Q: The target is a DUF1232 domain-containing protein from Bacteroidales.

Target sequence: MKRNHLQKRRQPARKGFVDKLPTTLADISYYASYYQENALVNKVLKYCRLIGRFGTGQVLTLYYMLQAGEITMKEKLLLAGALGYFLLPFDLIPDIALPLIGFTDDLAVTSIVLRILHRRITPAIREKARLRAATIFED

Starting minibinder: SFASEIEELRKRFIEIKKTLDLKEAKKLMKDFKKLKKKIAKNPEKASPEEQHAFFMALADILMLLDLAKEKEENNQ

Structure prediction before any mutation:
């Protein structure tokens, strides 16, 4: 059923959220090649209730930071990398962790990049993310 | 519980941030990776608060490495 490279990529023994955590800026930026705007919107809408309003807001903040355009290439790759990482297929955390940290791998990288780039988060970006999240959750 | 190990990394981060010594920043990342392996073995022992602090420590160490690398290049 599984090919060797698919089975290696699907080897879940060490694919828990902590094992898969990127630990260099280059590792995060690698995932920029997976970023597509339409795919991001679709994943947010499909999974917003699972990642919650806070998680949705974090993803939208990254999205609006990337769209704002007044960022260096290094910052652009890092933002797109976090969003690309979020777009990878979900790996479910073990049952014990699922209620507490569900999609933590996806949100961990978004949280990391938000902290690294916190000075790029303008009031306008925060408000755009807040308003979009409110629309998604029908507030 | 991993709270004391995460706090020790944070204390070292604060000290290294003052000097931006690249060798010390690389050692801090090495020790972070050791903690990452420990948490990976027993992830259920990390509370949500500890998980968040652990991610923020990674973000801080990544920024520290970037700044320390730039300092070394500027001093060349």
């Amino acid at each position: 059923m599984k090919r060797n490279h698919l089975q290696k990529r699907r080897q879940p023994a060490r694919k828990g959220f902590v094992d898969k955590l990127p630990t260099t800026l280059a590792d995060i930026s690698y995932y920029a090649s997976y970023y597509q705007e339409n795919a991001l919107v679709n994943k947010v809408l499909k999974y917003c209730r699972l990642i919650g309003r806070f998680g949705t807001g974090q993803v939208l903040t990254l999205y609006y930071m990337l769209q704002a355009g007044e960022i260096t290439m290094k910052e652009k790759l890092l933002l797109a990398g976090a969003l690309g990482y979020f777009l990878l297929p979900f790996d479910l955390i073990p049952d014990i962790a699922l209620p507490l940290i569900g999609f933590t791998d996806d949100l961990a990288v978004t949280s990391i990049v938000l902290r690294i780039l916190h000075r790029r988060i303008t009031p306008a970006i925060r408000e755009k993310a807040r308003l979009r999240a409110a629309t998604i959750f029908e507030d | 519980s991993f709270a004391s190990e995460i706090e020790e990394l944070r204390k070292r981060f604060i000290e290294i941030k003052k000097t931006l010594d690249l060798k010390e920043a690389k050692k801090l990342m090495k020790d972070f990776k050791k903690l990452k392996k420990k948490i990976a073995k027993n992830p259920e022992k990390a509370s949500p608060e500890e998980q968040h602090a652990f991610f923020m420590a990674l973000a801080d160490i990544l920024m520290l490495l970037d700044l320390a690398k730039e300092k070394e290049e500027n001093n060349q």

A: All structures and binding effects here are computed, not measured, and may be mistaken.

Q: The first round is K36->Y/L62->M/M63->V. Binder K36 rests against target V18, D19, L21 and T23, L62 against target T24, L25 and I116, and M63 against I116 too. Should I expect a boost in binding?

A: No, expect a large decline. The binder has no reliable placement on the target, so there are no new contacts to read, and no single change can be blamed. The starting design stays as the template, the best design so far.

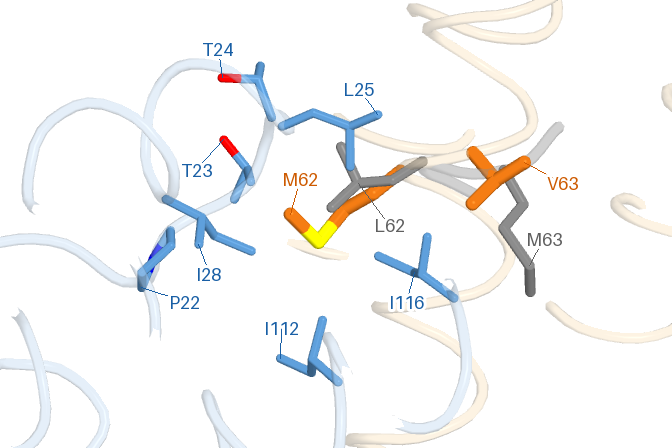
L62->M/M63->V, with old side chains gray, new ones orange and target residues, including T24, L25 and I116, blue. Here and below, any dashes link polar atoms that lie close in one sampled model; a bond that most other predictions lack is treated as absent in the text.

Q: Next is K33->E/F55->P/L62->R. Binder K33 grazes target T23, F55 sits among target F17, L21, A108 and I112, and L62 meets target T24, L25 and I116. Would dropping this variant mean missing a better binder?

A: No, drop it; predicted binding falls sharply, and no clear complex emerges. Proline may disrupt the binder's third helix, while arginine brings a charge to a largely nonpolar patch.

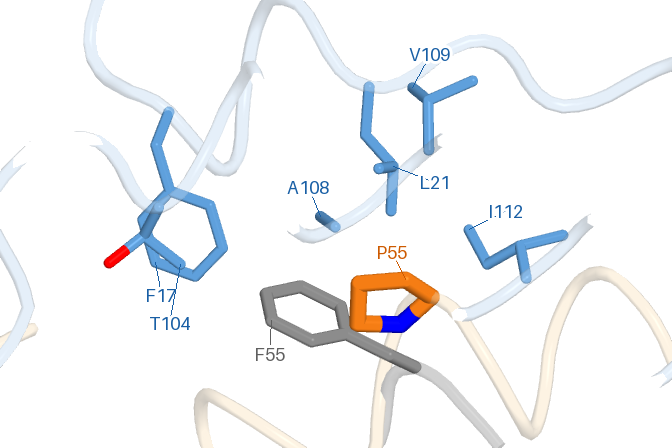
F55->P laid onto the template's pose, near target F17, L21, A108 and I112.

Q: Binder A40 touches target V18, F55 has the same nonpolar neighbours, and D66 touches target L25 and forms a salt bridge with target K74. Does A40->S/F55->I/D66->E tend to improve or spoil binding?

A: It is predicted to improve it, and this becomes the template. S40 hydrogen-bonds to target D19, I55 fits against target F17, A108 and I112, and E66 keeps the contacts of D66. The added hydroxyl, a more compact hydrophobe or a longer acid could each help, but their effects aren't separated.

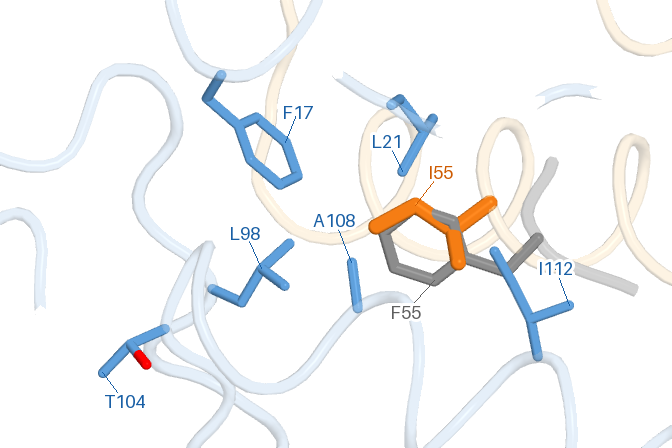
F55->I among target F17, L21, A108 and I112.

Q: In P43->I/E49->H/M56->F/L62->F, binder loop residue P43 brushes target R14, and E49 has no lasting contact. M56 lies against target S111 and R115, and L62 against target T24, L25 and I116. Is a boost likely?

A: No, expect a steep decline, with the binder's position unresolved. The aromatic rings may be too bulky where methionine and leucine fit, though the other changes could contribute.

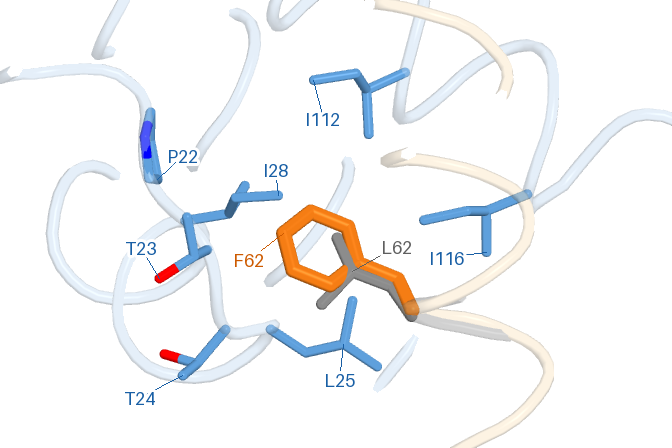
L62->F overlaid on the template's pose, beside target T24, L25 and I116.

Q: L62->N alters only that third-helix leucine facing target T24, L25 and I116. If I leave it off the panel, do I lose a better binder?

A: No, modelled binding is far worse, with no dependable bound structure. Asparagine is close to leucine in size but polar, which suggests that this patch needs a hydrophobic partner. Its weaker preference for helices may add to the cost.

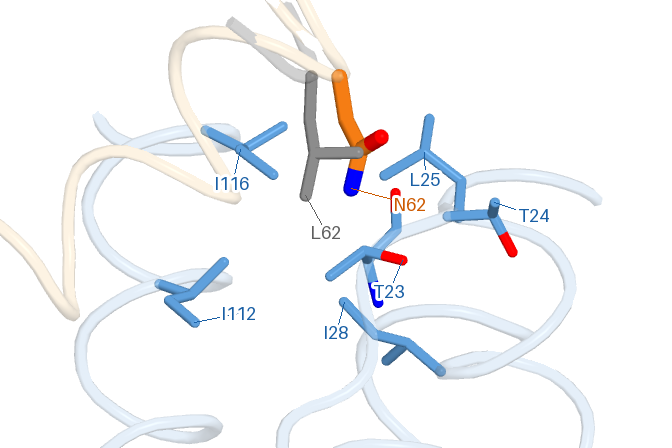
L62->N placed on the template's pose, with target T24, L25, I28 and I116.

Q: Binder E44, in the loop, has no steady partner. Q51 touches target I96, M56 touches target S111 and R115, and D60 forms a salt bridge with that arginine. Does E44->K/Q51->I/M56->E/D60->Q help or harm binding?

A: It is predicted to harm it badly, and how the chains would meet is uncertain. Glutamine cannot keep the salt bridge, and glutamate offers less nonpolar surface than methionine, so either loss might matter.

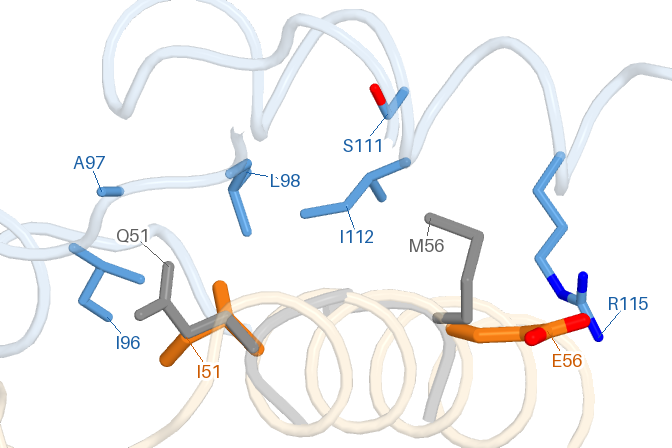
Q51->I/M56->E laid onto the template's pose, near target I96, S111 and R115.

Q: Now E8->K/R10->E/Q51->I/M63->K. In the binder's first helix, E8 has no stable contact, and R10 sits near the similarly charged target R115. Q51 touches target I96, and M63 target I116. Should I expect stronger binding?

A: Yes, a boost is likely, and all these changes enter the template. I51 keeps the contact with target I96, K63 only skims target I116 and H118, and K8 and E10 make no steady contact. Elsewhere, binder E49 gains target L98, S40 shifts its hydrogen bond to the backbone of target D19, and K36 loses its bond to the backbone of target V18. Less repulsion near R115 and a greasier partner for I96 are plausible reasons, though neither is isolated.

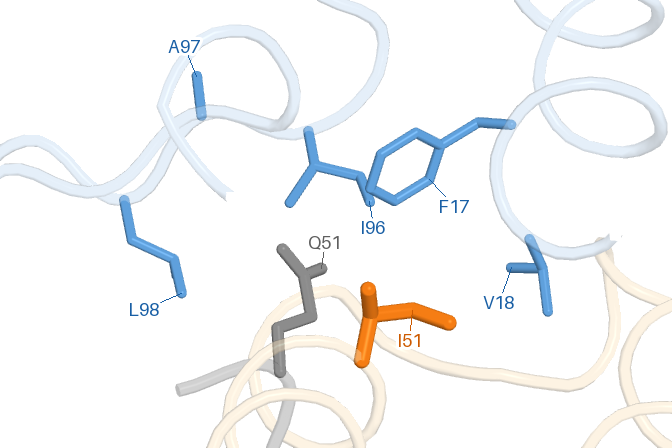
Q51->I beside target I96, A97 and L98.

Q: In M29->V/E44->M/A46->Q/E66->P, binder M29 grazes target T23, loop residues E44 and A46 lack steady partners, and E66 holds target L25 and K74. Would skipping it cost me a better binder?

A: No, skip it; expected binding is much weaker, and no convincing complex forms. Proline at 66 removes the charge that pairs with target K74 and may bend the helix, making it a reasonable suspect.

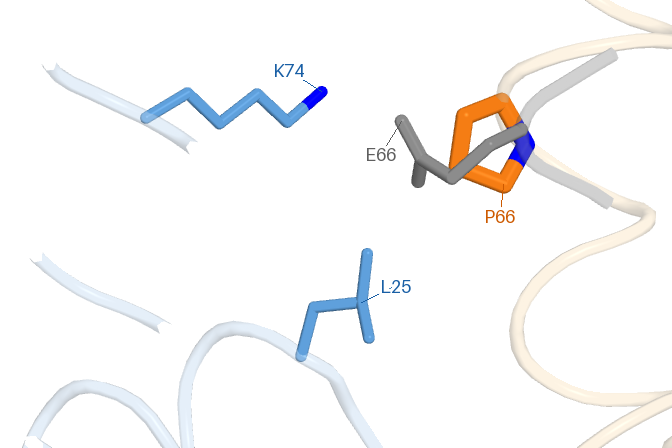
E66->P overlaid on the template's pose, with target L25 and K74.

Q: Binder A57 is in the third helix and makes no consistent contact with the target. Does A57->L tend to improve or spoil binding?

A: It improves predicted binding, and L57 joins the template. Leucine makes no consistent contact either, so the contacts don't explain the gain. It might fill space between the binder's own helices and steady the binding face.

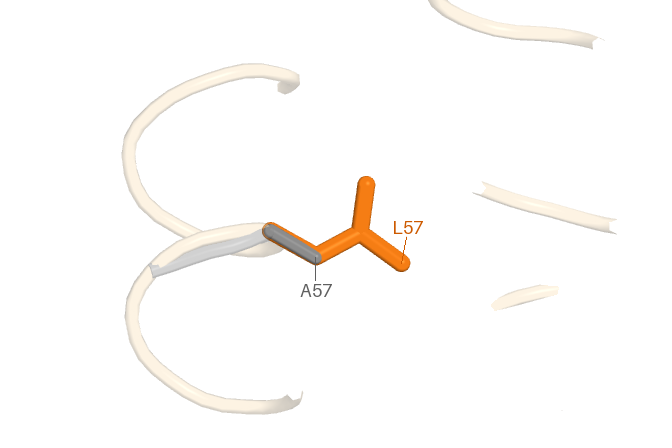
A57->L, with no target residue close enough to be drawn.

Q: For S4->A/E10->K/F54->L/M56->E, binder S4 and E10 have no steady contacts, F54 brushes target V18, and M56 lies against target S111 and R115. Should I expect a gain?

A: No, expect a large loss. A4 and K10 still lack partners, L54 still brushes V18, and E56 keeps R115 but loses S111. Binder P48 and E49 let go of target L98, and I51 of target I96, although K33 gains target T23 and K36 bonds to the backbone of V18. The lost packing may outweigh those gains, and a positive charge back at binder position 10 could also hurt.

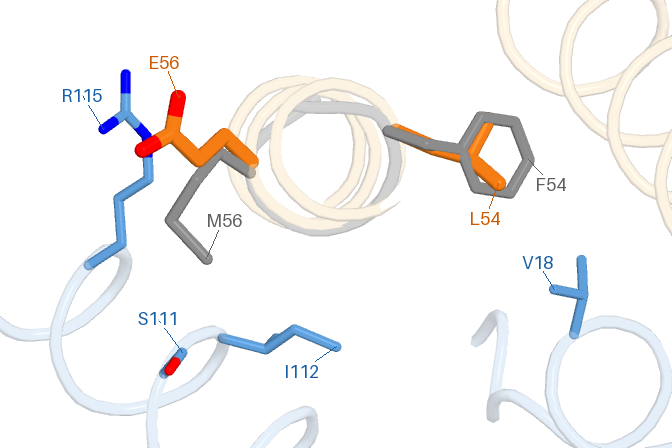
F54->L/M56->E with target V18, S111, I112 and R115.

Q: Next is I39->E/H52->N/M56->K/E66->K. Binder I39 touches target V18, H52 nestles against target L98, I101 and F103, M56 meets target S111 and R115, and E66 meets target L25 and K74. Is it worth keeping on the panel?

A: No, drop it; computed binding declines severely, leaving no trustworthy placement. The new lysines would face positive target residues, R115 and K74, and glutamate would face a nonpolar valine, so several mismatches may add up.

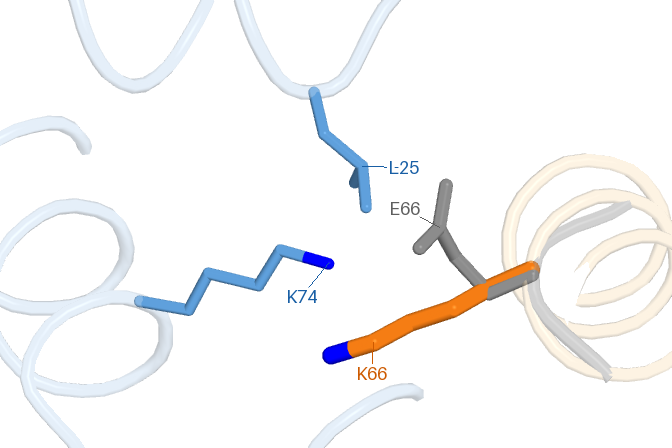
E66->K placed on the template's pose, near target L25 and K74.

Q: Binder H52 contacts target L98, I101 and F103, K63 lies near the positive target R119, and E66 contacts target L25 and K74. Does H52->R/K63->S/E66->L strengthen or weaken binding?

A: It is predicted to weaken it greatly. R52 only skims I101 and F103, S63 rests on target I116, and L66 keeps L25 without the salt bridge. Binder F54 gains target V18 and L21, but P48 and E49 lose target L98, and M56 loses target S111. A looser hold on the target loop around L98 and the missing charge pair may both contribute.

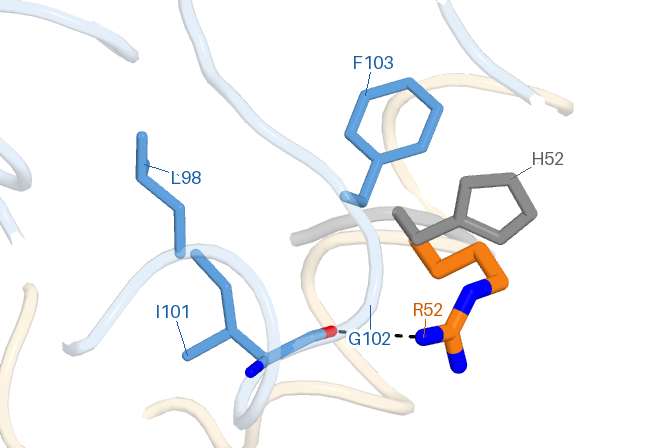
H52->R beside target L98, I101 and F103.

Q: In E49->K/I55->A/D60->P, binder E49 touches target L98, I55 sits among target F17, L21, F103 and I112, and D60 pairs with target R115. Should I expect this to boost binding?

A: No, expect a major decline, with no well-defined complex. Alanine probably leaves a hydrophobic gap, while proline removes the salt bridge and may distort the third helix. Their shares of the loss are unknown.

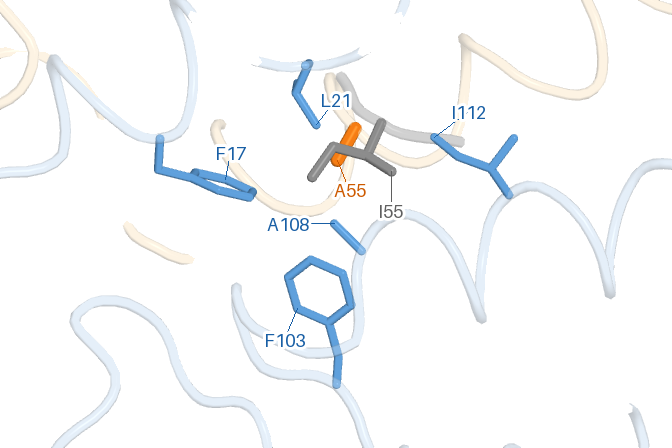
I55->A laid onto the template's pose, among target F17, L21, F103 and I112.

Q: Binder A59, in the third helix, tucks against target I112 and R115. Would I miss a better binder by dropping A59->E?

A: No, predicted binding is far poorer, and the binder finds no reliable position. An acid near arginine can be attractive, but this spot seems too tight and nonpolar for a long, charged side chain.

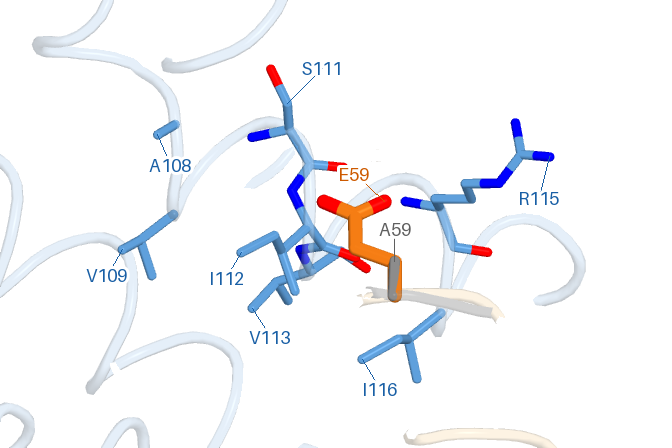
A59->E overlaid on the template's pose, with target I112, R115 and I116.

Q: What about H52->R alone, replacing the binder histidine that lies against target L98, I101 and F103? Does it improve or spoil binding?

A: It is expected to spoil it. R52 makes no lasting contact, binder E49 loses target L98, and I51 loses target I96. A compact ring probably suits this hydrophobic loop better than a long cation. The decline is smaller than with H52->R/K63->S/E66->L, suggesting that the other changes there add harm.

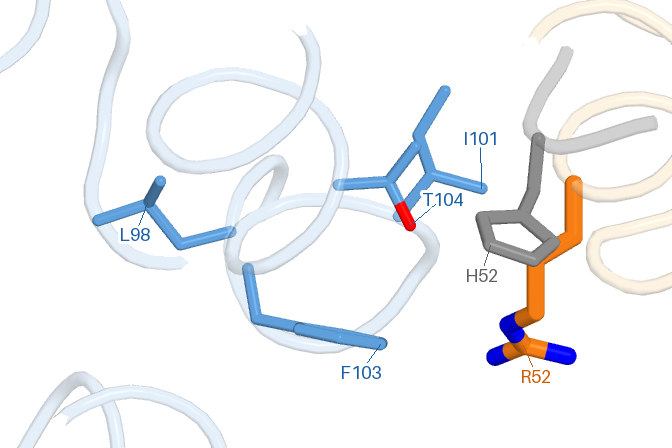
H52->R with target L98, I101, F103 and T104.

Q: Take E44->P/A59->D/L62->Y/K71->L. Binder E44 and K71 have no steady partners, A59 meets target I112 and R115, and L62 meets target T24, L25 and I116. Is tighter binding likely?

A: No, expect much weaker binding, with the arrangement of the chains uncertain. Aspartate at 59 may share the difficulty of glutamate, and tyrosine may crowd the leucine's site, though this round can't distinguish the causes.

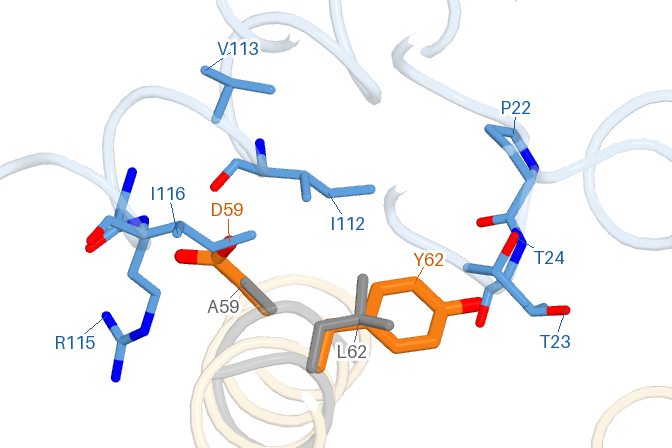
A59->D/L62->Y placed on the template's pose, near target T24, I112, R115 and I116.

Q: Binder K36, in the second helix, lies along target V18, D19 and T23 and hydrogen-bonds to the D19 backbone. Would leaving out K36->Y mean missing an improvement?

A: No, leave it out; modelled binding drops steeply, without a credible bound structure. Lysine's flexible chain seems able to follow this surface and reach the backbone in a way that a rigid ring cannot.

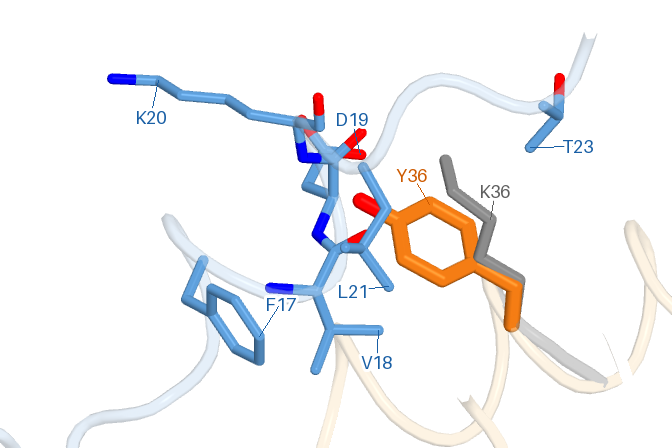
K36->Y laid onto the template's pose, beside target V18, D19, L21 and T23.

Q: Binder K33 grazes target T23, M56 touches target S111 and R115, and L58 touches target T23 and I112. Does K33->S/M56->D/L58->T tend to help or hurt?

A: It is predicted to hurt a great deal, and no clear binding position emerges. Aspartate and threonine are shorter, more polar and less suited to helices than the residues they replace, so both packing and the helix may suffer.

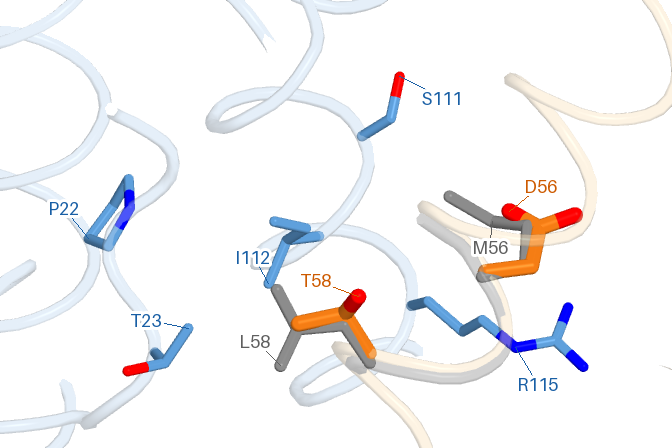
M56->D/L58->T overlaid on the template's pose, with target T23, S111, I112 and R115.

Q: Which design comes out best overall?

A: The template carrying E8->K/R10->E/A40->S/Q51->I/F55->I/A57->L/M63->K/D66->E. It is predicted to bind far better than the start, with a confidently modelled interface.

Final sequence: SFASEIEKLEKRFIEIKKTLDLKEAKKLMKDFKKLKKKISKNPEKASPEEIHAFIMLLADILKLLELAKEKEENNQ

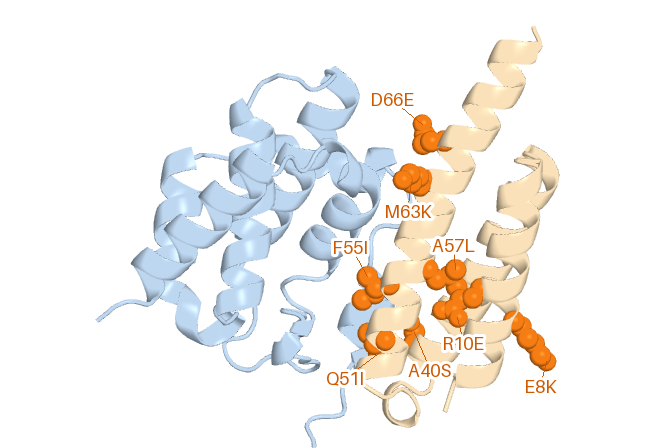
The whole final complex, with the target pale blue, the binder pale orange and side chains that differ from the start as orange spheres.

Q: What does this target want from a binder?

A: The predictions favor a largely nonpolar face on the binder's third helix. That means I55 against target F17, L21, F103 and I112, M56 along target S111 and R115, and L58 against target T23 and I112. Single changes argue most directly for a small residue at 59, a leucine-like one at 62, and histidine over arginine at 52, which joins P48, E49 and I51 in holding the target's hydrophobic loop. Leucine is also favored at 57, despite having no steady target contact.

Around that face, the predictions favor acids at binder positions 60 and 66 to pair with target R115 and K74, though no round tests either alone. On the second helix, I39 covers target V18, while K36 and S40 bond to the backbone of target D19.

They argue against tyrosine at 36, an acid at 59 and a polar residue at 62. Less certainly, since these appear only in combinations, they also disfavor aromatic rings at 62, charges at 56 and new prolines in the third helix.